Side-chain replacements in a nanobody against a Verrucomicrobiota acyl carrier protein

The target is an acyl carrier protein from Verrucomicrobiota: MPDSRLPRLQRIFRDVLDEPSLQLAEDFSTAAHPEWDSVVMVQIVLAVEQEFGCELEMAQVAEIKSVADILRCLP

The starting nanobody (both chains are numbered sequentially): QVQLVESGGGVVQPGRSLRLSCAASGSISSFRQMGWYRQAPGKQRELVASIRSGDGKTNYADSVKGRFTISRDNSKNTMYLQMNSLKPEDTAVYYCYAAGDYYDDDGEPGFAIYWGQGTQVTVSS

The two are predicted to dock like this:
Amino acid sequence: MPDSRLPRLQRIFRDVLDEPSLQLAEDFSTAAHPEWDSVVMVQIVLAVEQEFGCELEMAQVAEIKSVADILRCLP
Amino acid sequence: QVQLVESGGGVVQPGRSLRLSCAASGSISSFRQMGWYRQAPGKQRELVASIRSGDGKTNYADSVKGRFTISRDNSKNTMYLQMNSLKPEDTAVYYCYAAGDYYDDDGEPGFAIYWGQGTQVTVSS
């Protein structure tokens, strides 16, 4: 079964990146997607915290390299 | 390594103003973006305001538009948040942040995100 959190992350990424047709996968990475820069990362983290009702530690944020890394930080 | 230190918080009555400062140990002109977020007790962090380094474009949360103004003074290596017409719902710890890109020793790009320790703002009678 697909991870139910992935569609929610996809909505966030589509909004932040202004890419309404973006198809998000767990291997979506900062290395492969230069549009995911430090400015975008701040916006994604805050949106994720709001969407999932969580608080990411800033040390964790510094180590995020992919969507899979975000999923590992979620409840 | 950059350190950010917030100051200017305090206890004020509704309708009053405060000016927060964020002093940096490194040059703030090297960051792509700086800004403020806040967290009230039992609430999630909320982005309040940001300013881009290159063109100075600002963004504000809807809840503070028209009341808060972000600015910076590169000569003092300091960013400010002018908070006017304060309301009880503005009560929170306010944190500044700075975000930029860097290259490690191998020349690989990375992100540098720095945040301060926070300054308390309390709006109450």
């Amino acid at each position: 079964m697909p991870d139910s959190r992935l569609p929610r992350l996809q909505r966030i990424f589509r909004d932040v990146l202004d890419e309404p047709s973006l198809q998000l996968a767990e291997d979506f990475s900062t290395a492969a997607h230069p549009e995911w820069d430090s400015v975008v990362m701040v916006q994604i983290v805050l949106a994720v915290e709001q969407e999932f009702g969580c608080e990411l530690e800033m040390a964790q944020v510094a180590e995020i390299k992919s969507v899979a890394d975000i999923l590992r930080c979620l409840p | 390594q950059v350190q950010l230190v917030e100051s200017g918080g305090g206890v004020v009555q509704p309708g009053r103003s405060l000016r927060l400062s964020c002093a940096a140990s490194g040059s703030i002109s090297s960051f792509r973006q700086m800004g403020w977020y806040r967290q009230a007790p039992g609430k999630q962090r909320e982005l309040v305001a940001s300013i881009r380094s290159g063109d100075g474009k600002t963004n504000y949360a809807d809840s503070v538009k028209g009341r808060f103004t972000i600015s910076r003074d590169n000569s003092k290596n300091t960013m400010y948040l002018q908070m006017n017409s304060l309301k009880p719902e503005d009560t929170a710890v306010y944190y500044c942040y700075a975000a930029g890109d860097y290259y490690d020793d191998d020349g690989e790009p990375g992100f540098a995100i720095y945040w301060g320790q926070g300054t308390q703002v309390t709006v109450s009678s």

All structures and binding outcomes here are computer predictions, with nothing measured at the bench.

The first design combined G54->A in the binder's CDR2 with E108->D in CDR3. Put simply, the pair was predicted to leave the binder sticking about as well as before. Neither position had a lasting contact with the target, before or after, so the starting sequence remained the current lead.

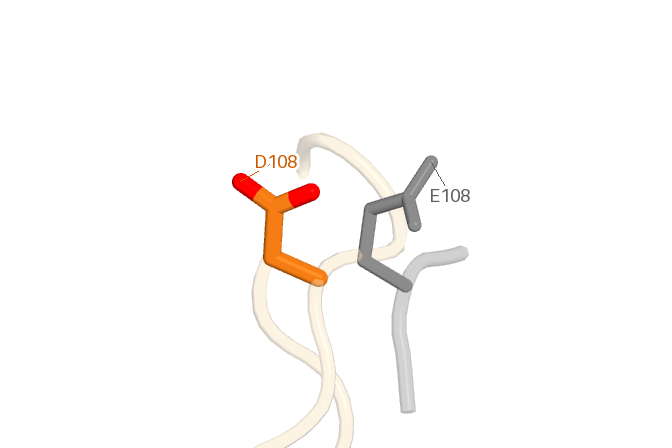
Binder replacement E108->D, with no target residue near enough to draw; close-ups show old side chains in gray, new ones in orange and target residues in blue. These views use one predicted model apiece and draw its polar contacts as dashes; a bond that most other predictions lack is treated as absent in the text.

The second design made E108->D, P109->K and G110->A, all in CDR3. Following these replacements, the complex showed improved predicted binding. Binder positions 108 and 110 stayed clear of the target, while K109, unlike the proline, brushed the target's T30, H33, P34, W36 and D37. A lysine near an aspartate may be favorable, and exchanging proline and glycine could alter the loop's shape, but no single replacement can take the credit. All three were carried forward.

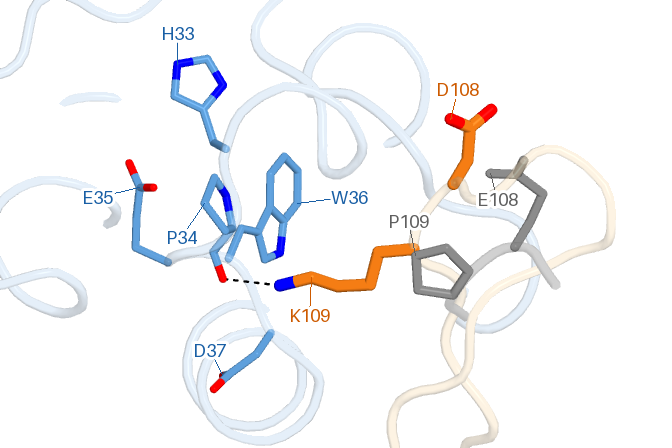
Binder P109->K and E108->D, with target H33, P34, E35, W36 and D37.

Next came R32->D and Q33->V in CDR1. The modelled interface after this pair was plausibly far more stable. Binder R32 had formed a salt bridge with target D37, whereas D32 sat against target S38 and hydrogen-bonded to it. Binder V33 lay against target V39 as the glutamine had, now matching one hydrophobic side chain with another.

The pose also shifted. Binder Y37 met target L46, binder D104 formed a salt bridge with target K65, and binder R45 traded a hydrogen bond to target L56 for one to Q50. Binder A99 and D101 loosened from target S38. I suspect the new seating more than repaid the lost salt bridge, and this became the current lead.

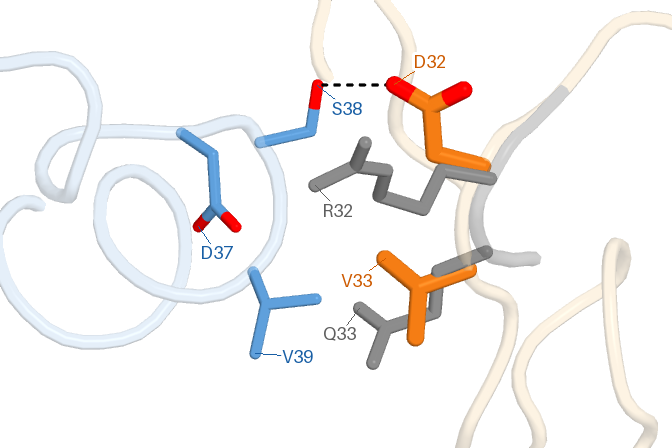
Binder R32->D and Q33->V, with target D37, S38 and V39.

The following design paired D32->E with Y97->S in CDR3. I'd call that a loser for predicted binding. Binder E32 still engaged target S38, but its longer side chain brought negative charge close to target D37. Binder S97 only grazed target V42, which the tyrosine ring had covered, and binder R45 lost its salt bridge to target E49. Repulsion and lost packing could both have contributed, and neither replacement was kept.

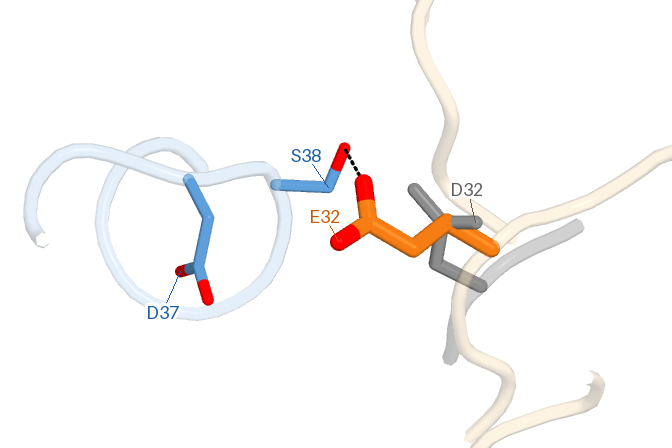
Binder D32->E, with target D37 and S38.

Then R52->Y in CDR2 was combined with F111->Y in CDR3. After these, the binder was predicted to hold on far more loosely than the current lead. Locally things looked fine: binder Y52 made fuller contact with target V39, and Y111 kept the phenylalanine's contacts with target T30, D37, S38 and M41 while adding a hydrogen bond to the W36 backbone. Elsewhere, binder D32 eased off target S38 and binder I113 off target V45. The contacts don't clearly explain so large a drop, and the pair was discarded.

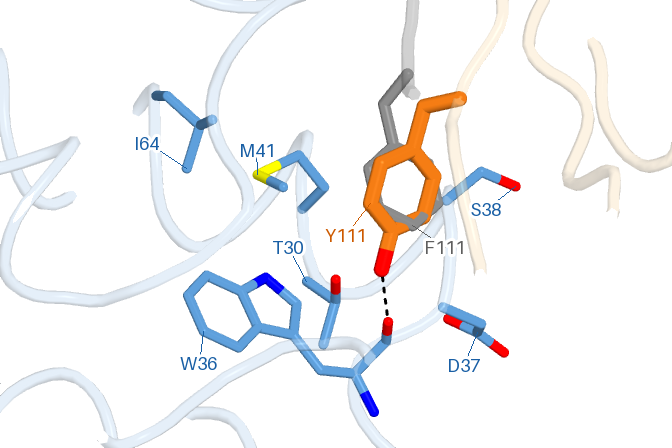
Binder F111->Y, with target T30, W36, D37, S38, M41 and I64.

Another design carried A99->V and F111->K in CDR3. Put simply, these made the binder stick far less tightly in the prediction. Binder V99 gained contact with target S38, but K111 left the phenylalanine's site and only skimmed target V61 and A62. The salt bridge from binder D104 to target K65 also went. A flexible, charged chain is probably a poor substitute for that ring, though the valine may share the blame. The current lead stood.

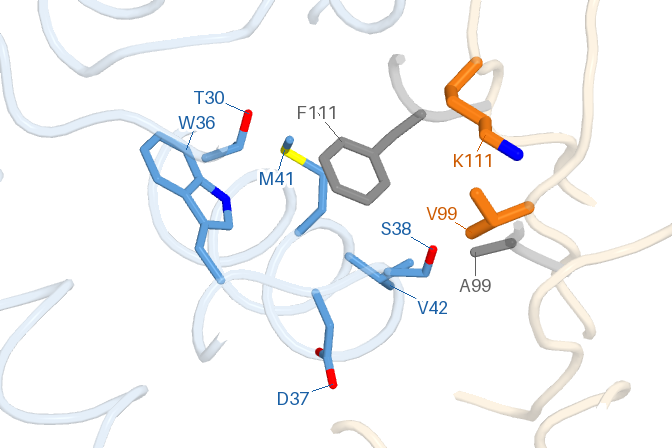
Binder F111->K and A99->V, with target T30, W36, D37, S38, M41 and V42.

D32->F was then tried with F111->Y. Following these replacements, the complex showed severely impaired predicted binding. No reliable pose emerged, so there were no new contacts to read. Phenylalanine cannot make the side-chain hydrogen bond that an aspartate offers target S38, which may have mattered, but both positions changed at once. Neither replacement was retained.

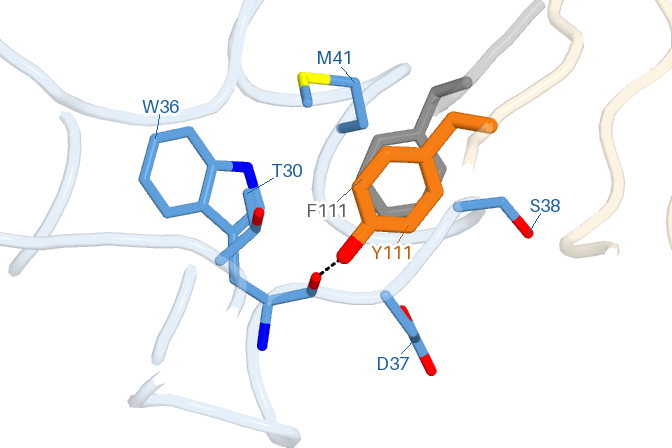
Binder F111->Y, with target T30, W36, D37, S38 and M41.

The next design made only I113->V in CDR3. The predicted interface was plausibly far less stable. The isoleucine had nestled among target M41, V42, V45 and V61, while valine, one carbon smaller, made only glancing contact with V42, M58 and V61. Binder Y37 and W115 also came off target L46. This hydrophobic patch seems to need a close fit, so I113 stayed.

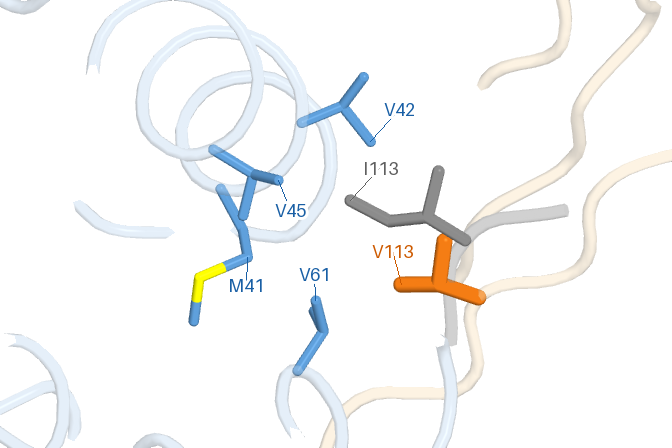
Binder I113->V, with target M41, V42, V45 and V61.

F111->Q was also tested alone. I'd call it a heavy loser for predicted binding. Binder Q111 still lay against target D37, S38 and M41 and hydrogen-bonded to the W36 backbone, but its side chain no longer covered T30. Binder Y37 and W115 again lost target L46. The new hydrogen bond apparently could not make up for a broad nonpolar ring, and F111 was kept.

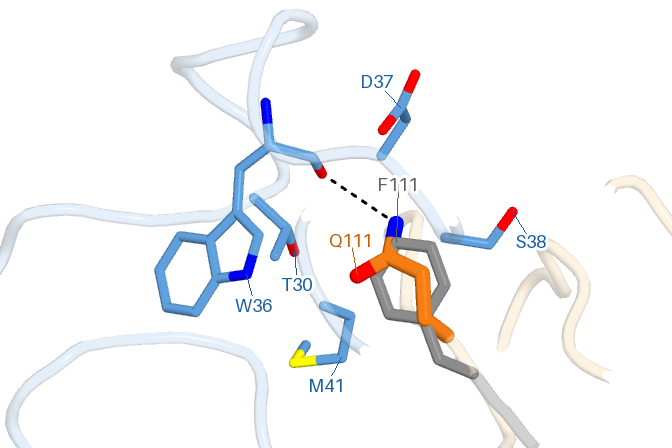
Binder F111->Q, with target T30, W36, D37, S38 and M41.

A further design brought together D32->E, V33->I and I113->F. After these, the modelled binder held the target far more loosely than the current lead did. Binder E32 lost the hydrogen bond to target S38, while I33 kept contact with target V39. Binder F113 reached target V42, M58 and V61 but gave up M41 and V45. Considering the earlier valine, I suspect position 113 needs the right shape as well as hydrophobicity, though the ring was not tested alone. All three were dropped.

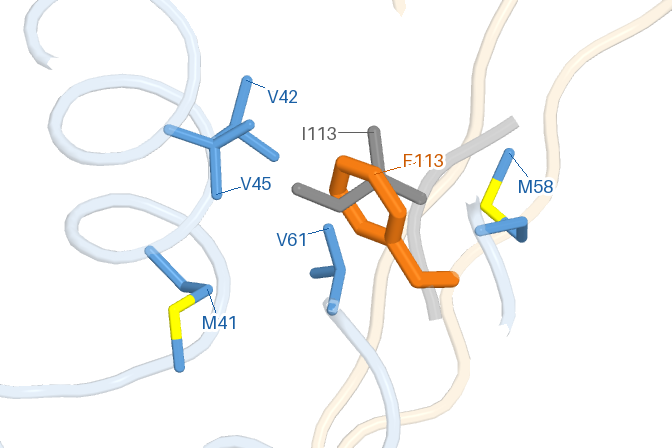
Binder I113->F, with target M41, V42, V45, M58 and V61.

Then came D101->E in CDR3. Put simply, it was predicted to make the binder stick more tightly. Both the aspartate and the longer glutamate made only light contact with target S38, so the contacts don't explain the gain. The design with E101 became the current lead.

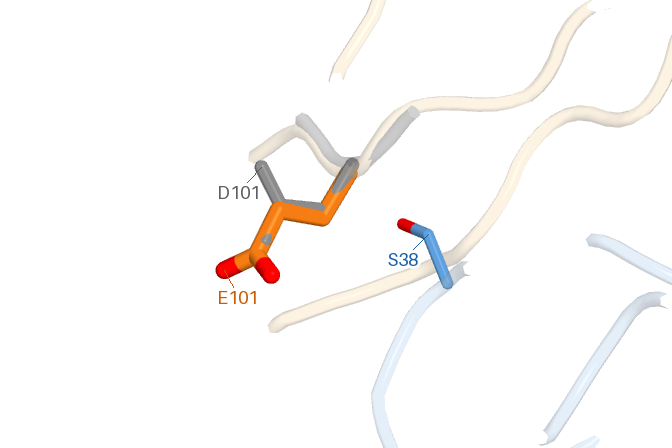
Binder D101->E, with target S38.

V33->F, D108->Q and F111->R went in together next. Following these replacements, the complex showed greatly impaired predicted binding, and no pose could be trusted. In the current lead, binder V33 rested against target S38 and V39, and binder D108 against target K65. Added bulk at 33, lost negative charge near that lysine and a charged chain at 111 are all possible causes. None was carried forward.

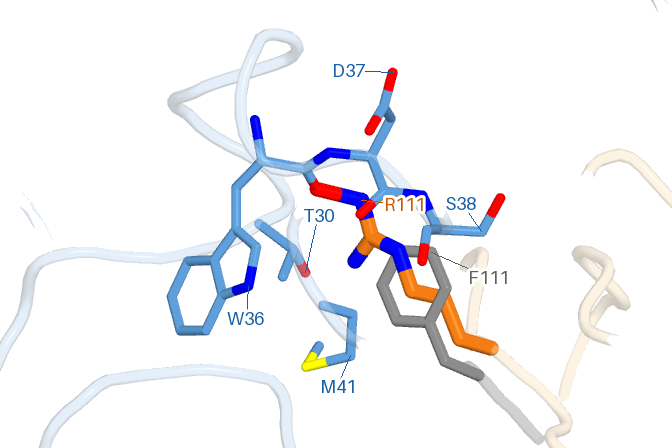
Binder F111->R, with target T30, W36, D37, S38 and M41.

The next design combined Y97->H with D104->H in CDR3. The computed interface was plausibly much less stable. Binder H97 still contacted target V42, but H104 merely brushed target K65, where the aspartate had formed a salt bridge. Binder D108 took over that pairing, yet binder R45 lost its bridge to target E49, and binder D32 and V33 loosened from target S38. The substitute bridge seemingly could not offset the wider disruption, and the current lead was unchanged.

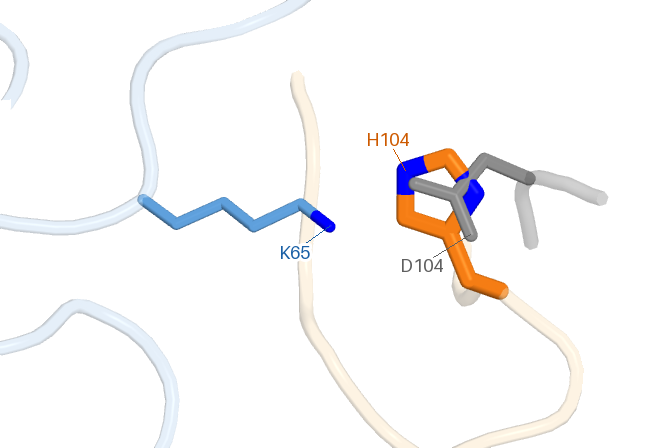
Binder D104->H, with target K65 and the old binder laid onto the new pose.

G100->A was then paired with F111->L in CDR3. I'd call this a big loser for predicted binding. Binder A100 only grazed target S38, as the glycine had. Binder L111 kept target D37 and M41 but lost T30 and S38, and binder W115 left target L46. Leucine may be too small to cover the ring's whole site, although this pair could not establish that. Both were discarded.

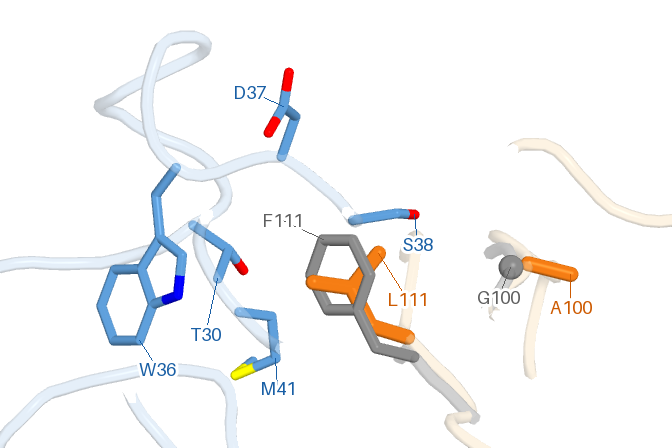
Binder F111->L and G100->A, with target T30, W36, D37, S38 and M41.

G100->L was tried by itself. After it, the binder was predicted to hold on more tightly than the current lead. Like glycine, binder L100 had only marginal contact with target S38, so no new contact accounts for the result. Replacing a flexible glycine may have steadied the loop. It also suggests that F111->L was the likelier problem in the previous pair. L100 was carried forward.

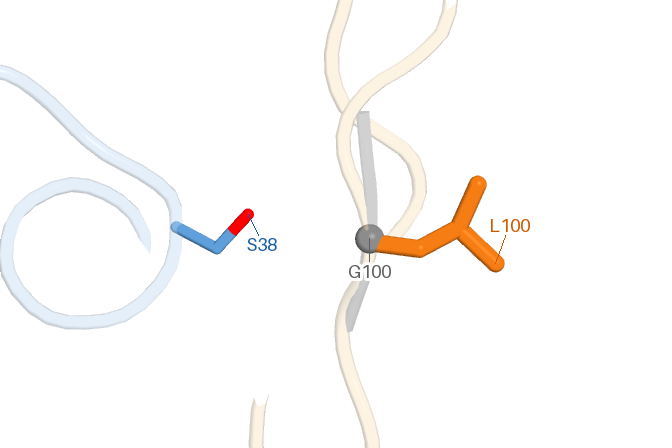
Binder G100->L, with target S38.

Next was E101->P. Put simply, it made the modelled binder stick less tightly. In the current lead, the backbone of binder E101 hydrogen-bonded to target S38, whereas P101 only brushed that serine. Proline lacks a backbone NH and restricts loop geometry, either of which could have cost the bond. New contacts from binder Y102 to target A62 did not compensate, so E101 stayed.

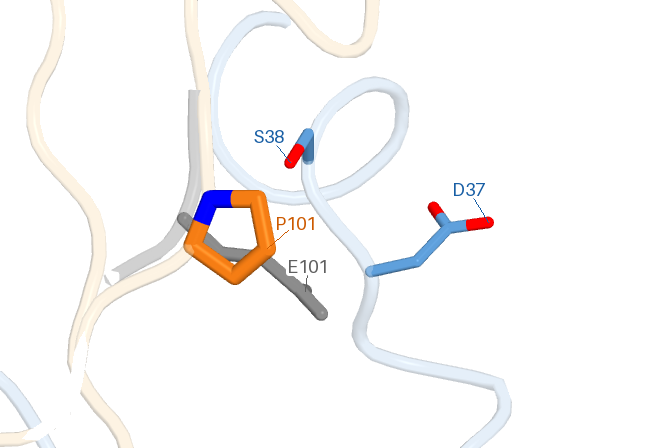
Binder E101->P, with target D37 and S38.

Another design made just V33->G. Following it, the complex showed sharply impaired predicted binding. The valine had rested against target S38 and V39, while glycine, with no side chain, scarcely reached V39. Binder D32 and E101 also loosened from target S38, so the valine probably helped seat its neighbors. A new salt bridge from binder R52 to target D37 did not rescue the design, and V33 was kept.

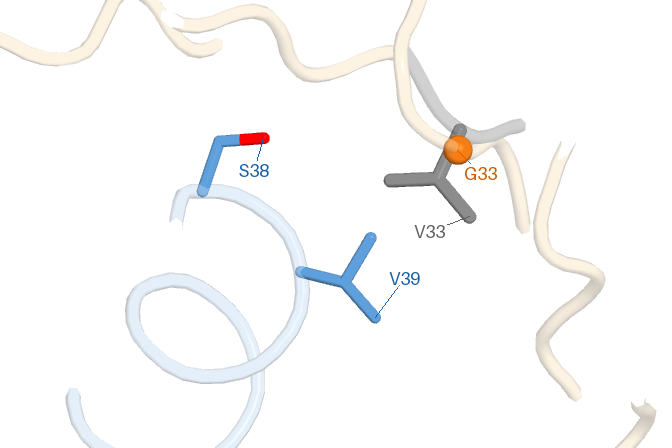
Binder V33->G, with target S38 and V39.

The best design overall carried R32->D, Q33->V, G100->L, D101->E, E108->D, P109->K and G110->A. It had a confidently modelled interface and far better predicted binding than the start.

Its sequence was: QVQLVESGGGVVQPGRSLRLSCAASGSISSFDVMGWYRQAPGKQRELVASIRSGDGKTNYADSVKGRFTISRDNSKNTMYLQMNSLKPEDTAVYYCYAALEYYDDDGDKAFAIYWGQGTQVTVSS

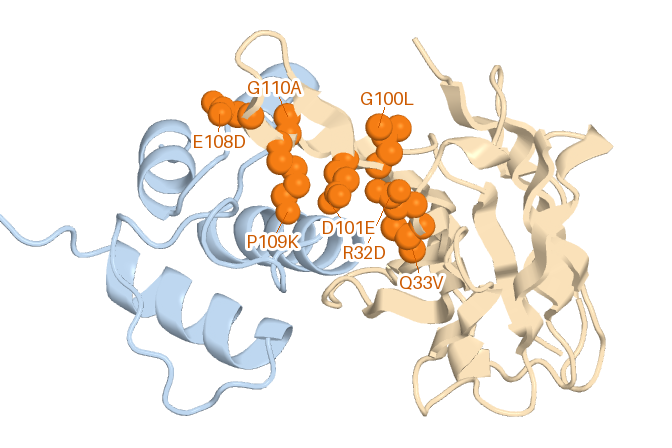
The whole final complex, with the target in pale blue, the binder in pale orange and side chains that differ from the start as orange spheres.

For this target, the predictions favor a closely fitted hydrophobic core. That means phenylalanine at binder 111 against target T30, D37, S38 and M41, and isoleucine at binder 113 among target M41, V42, V45 and V61. Around these, the favored design has binder Y97 on target V42, and binder Y37, L47 and W115 on target L46.

Near target S38 and V39, the predictions favor a short hydrogen-bonding aspartate at binder 32, a compact hydrophobic valine at 33, and leucine and glutamate at 100 and 101. They also favor keeping the salt bridges from binder R45 to target E49 and from binder D104 to target K65. They argue against replacing F111, resizing I113, stripping the side chain from 33 or putting proline at 101, and extra hydrogen bonds did not rescue designs that lost their packing.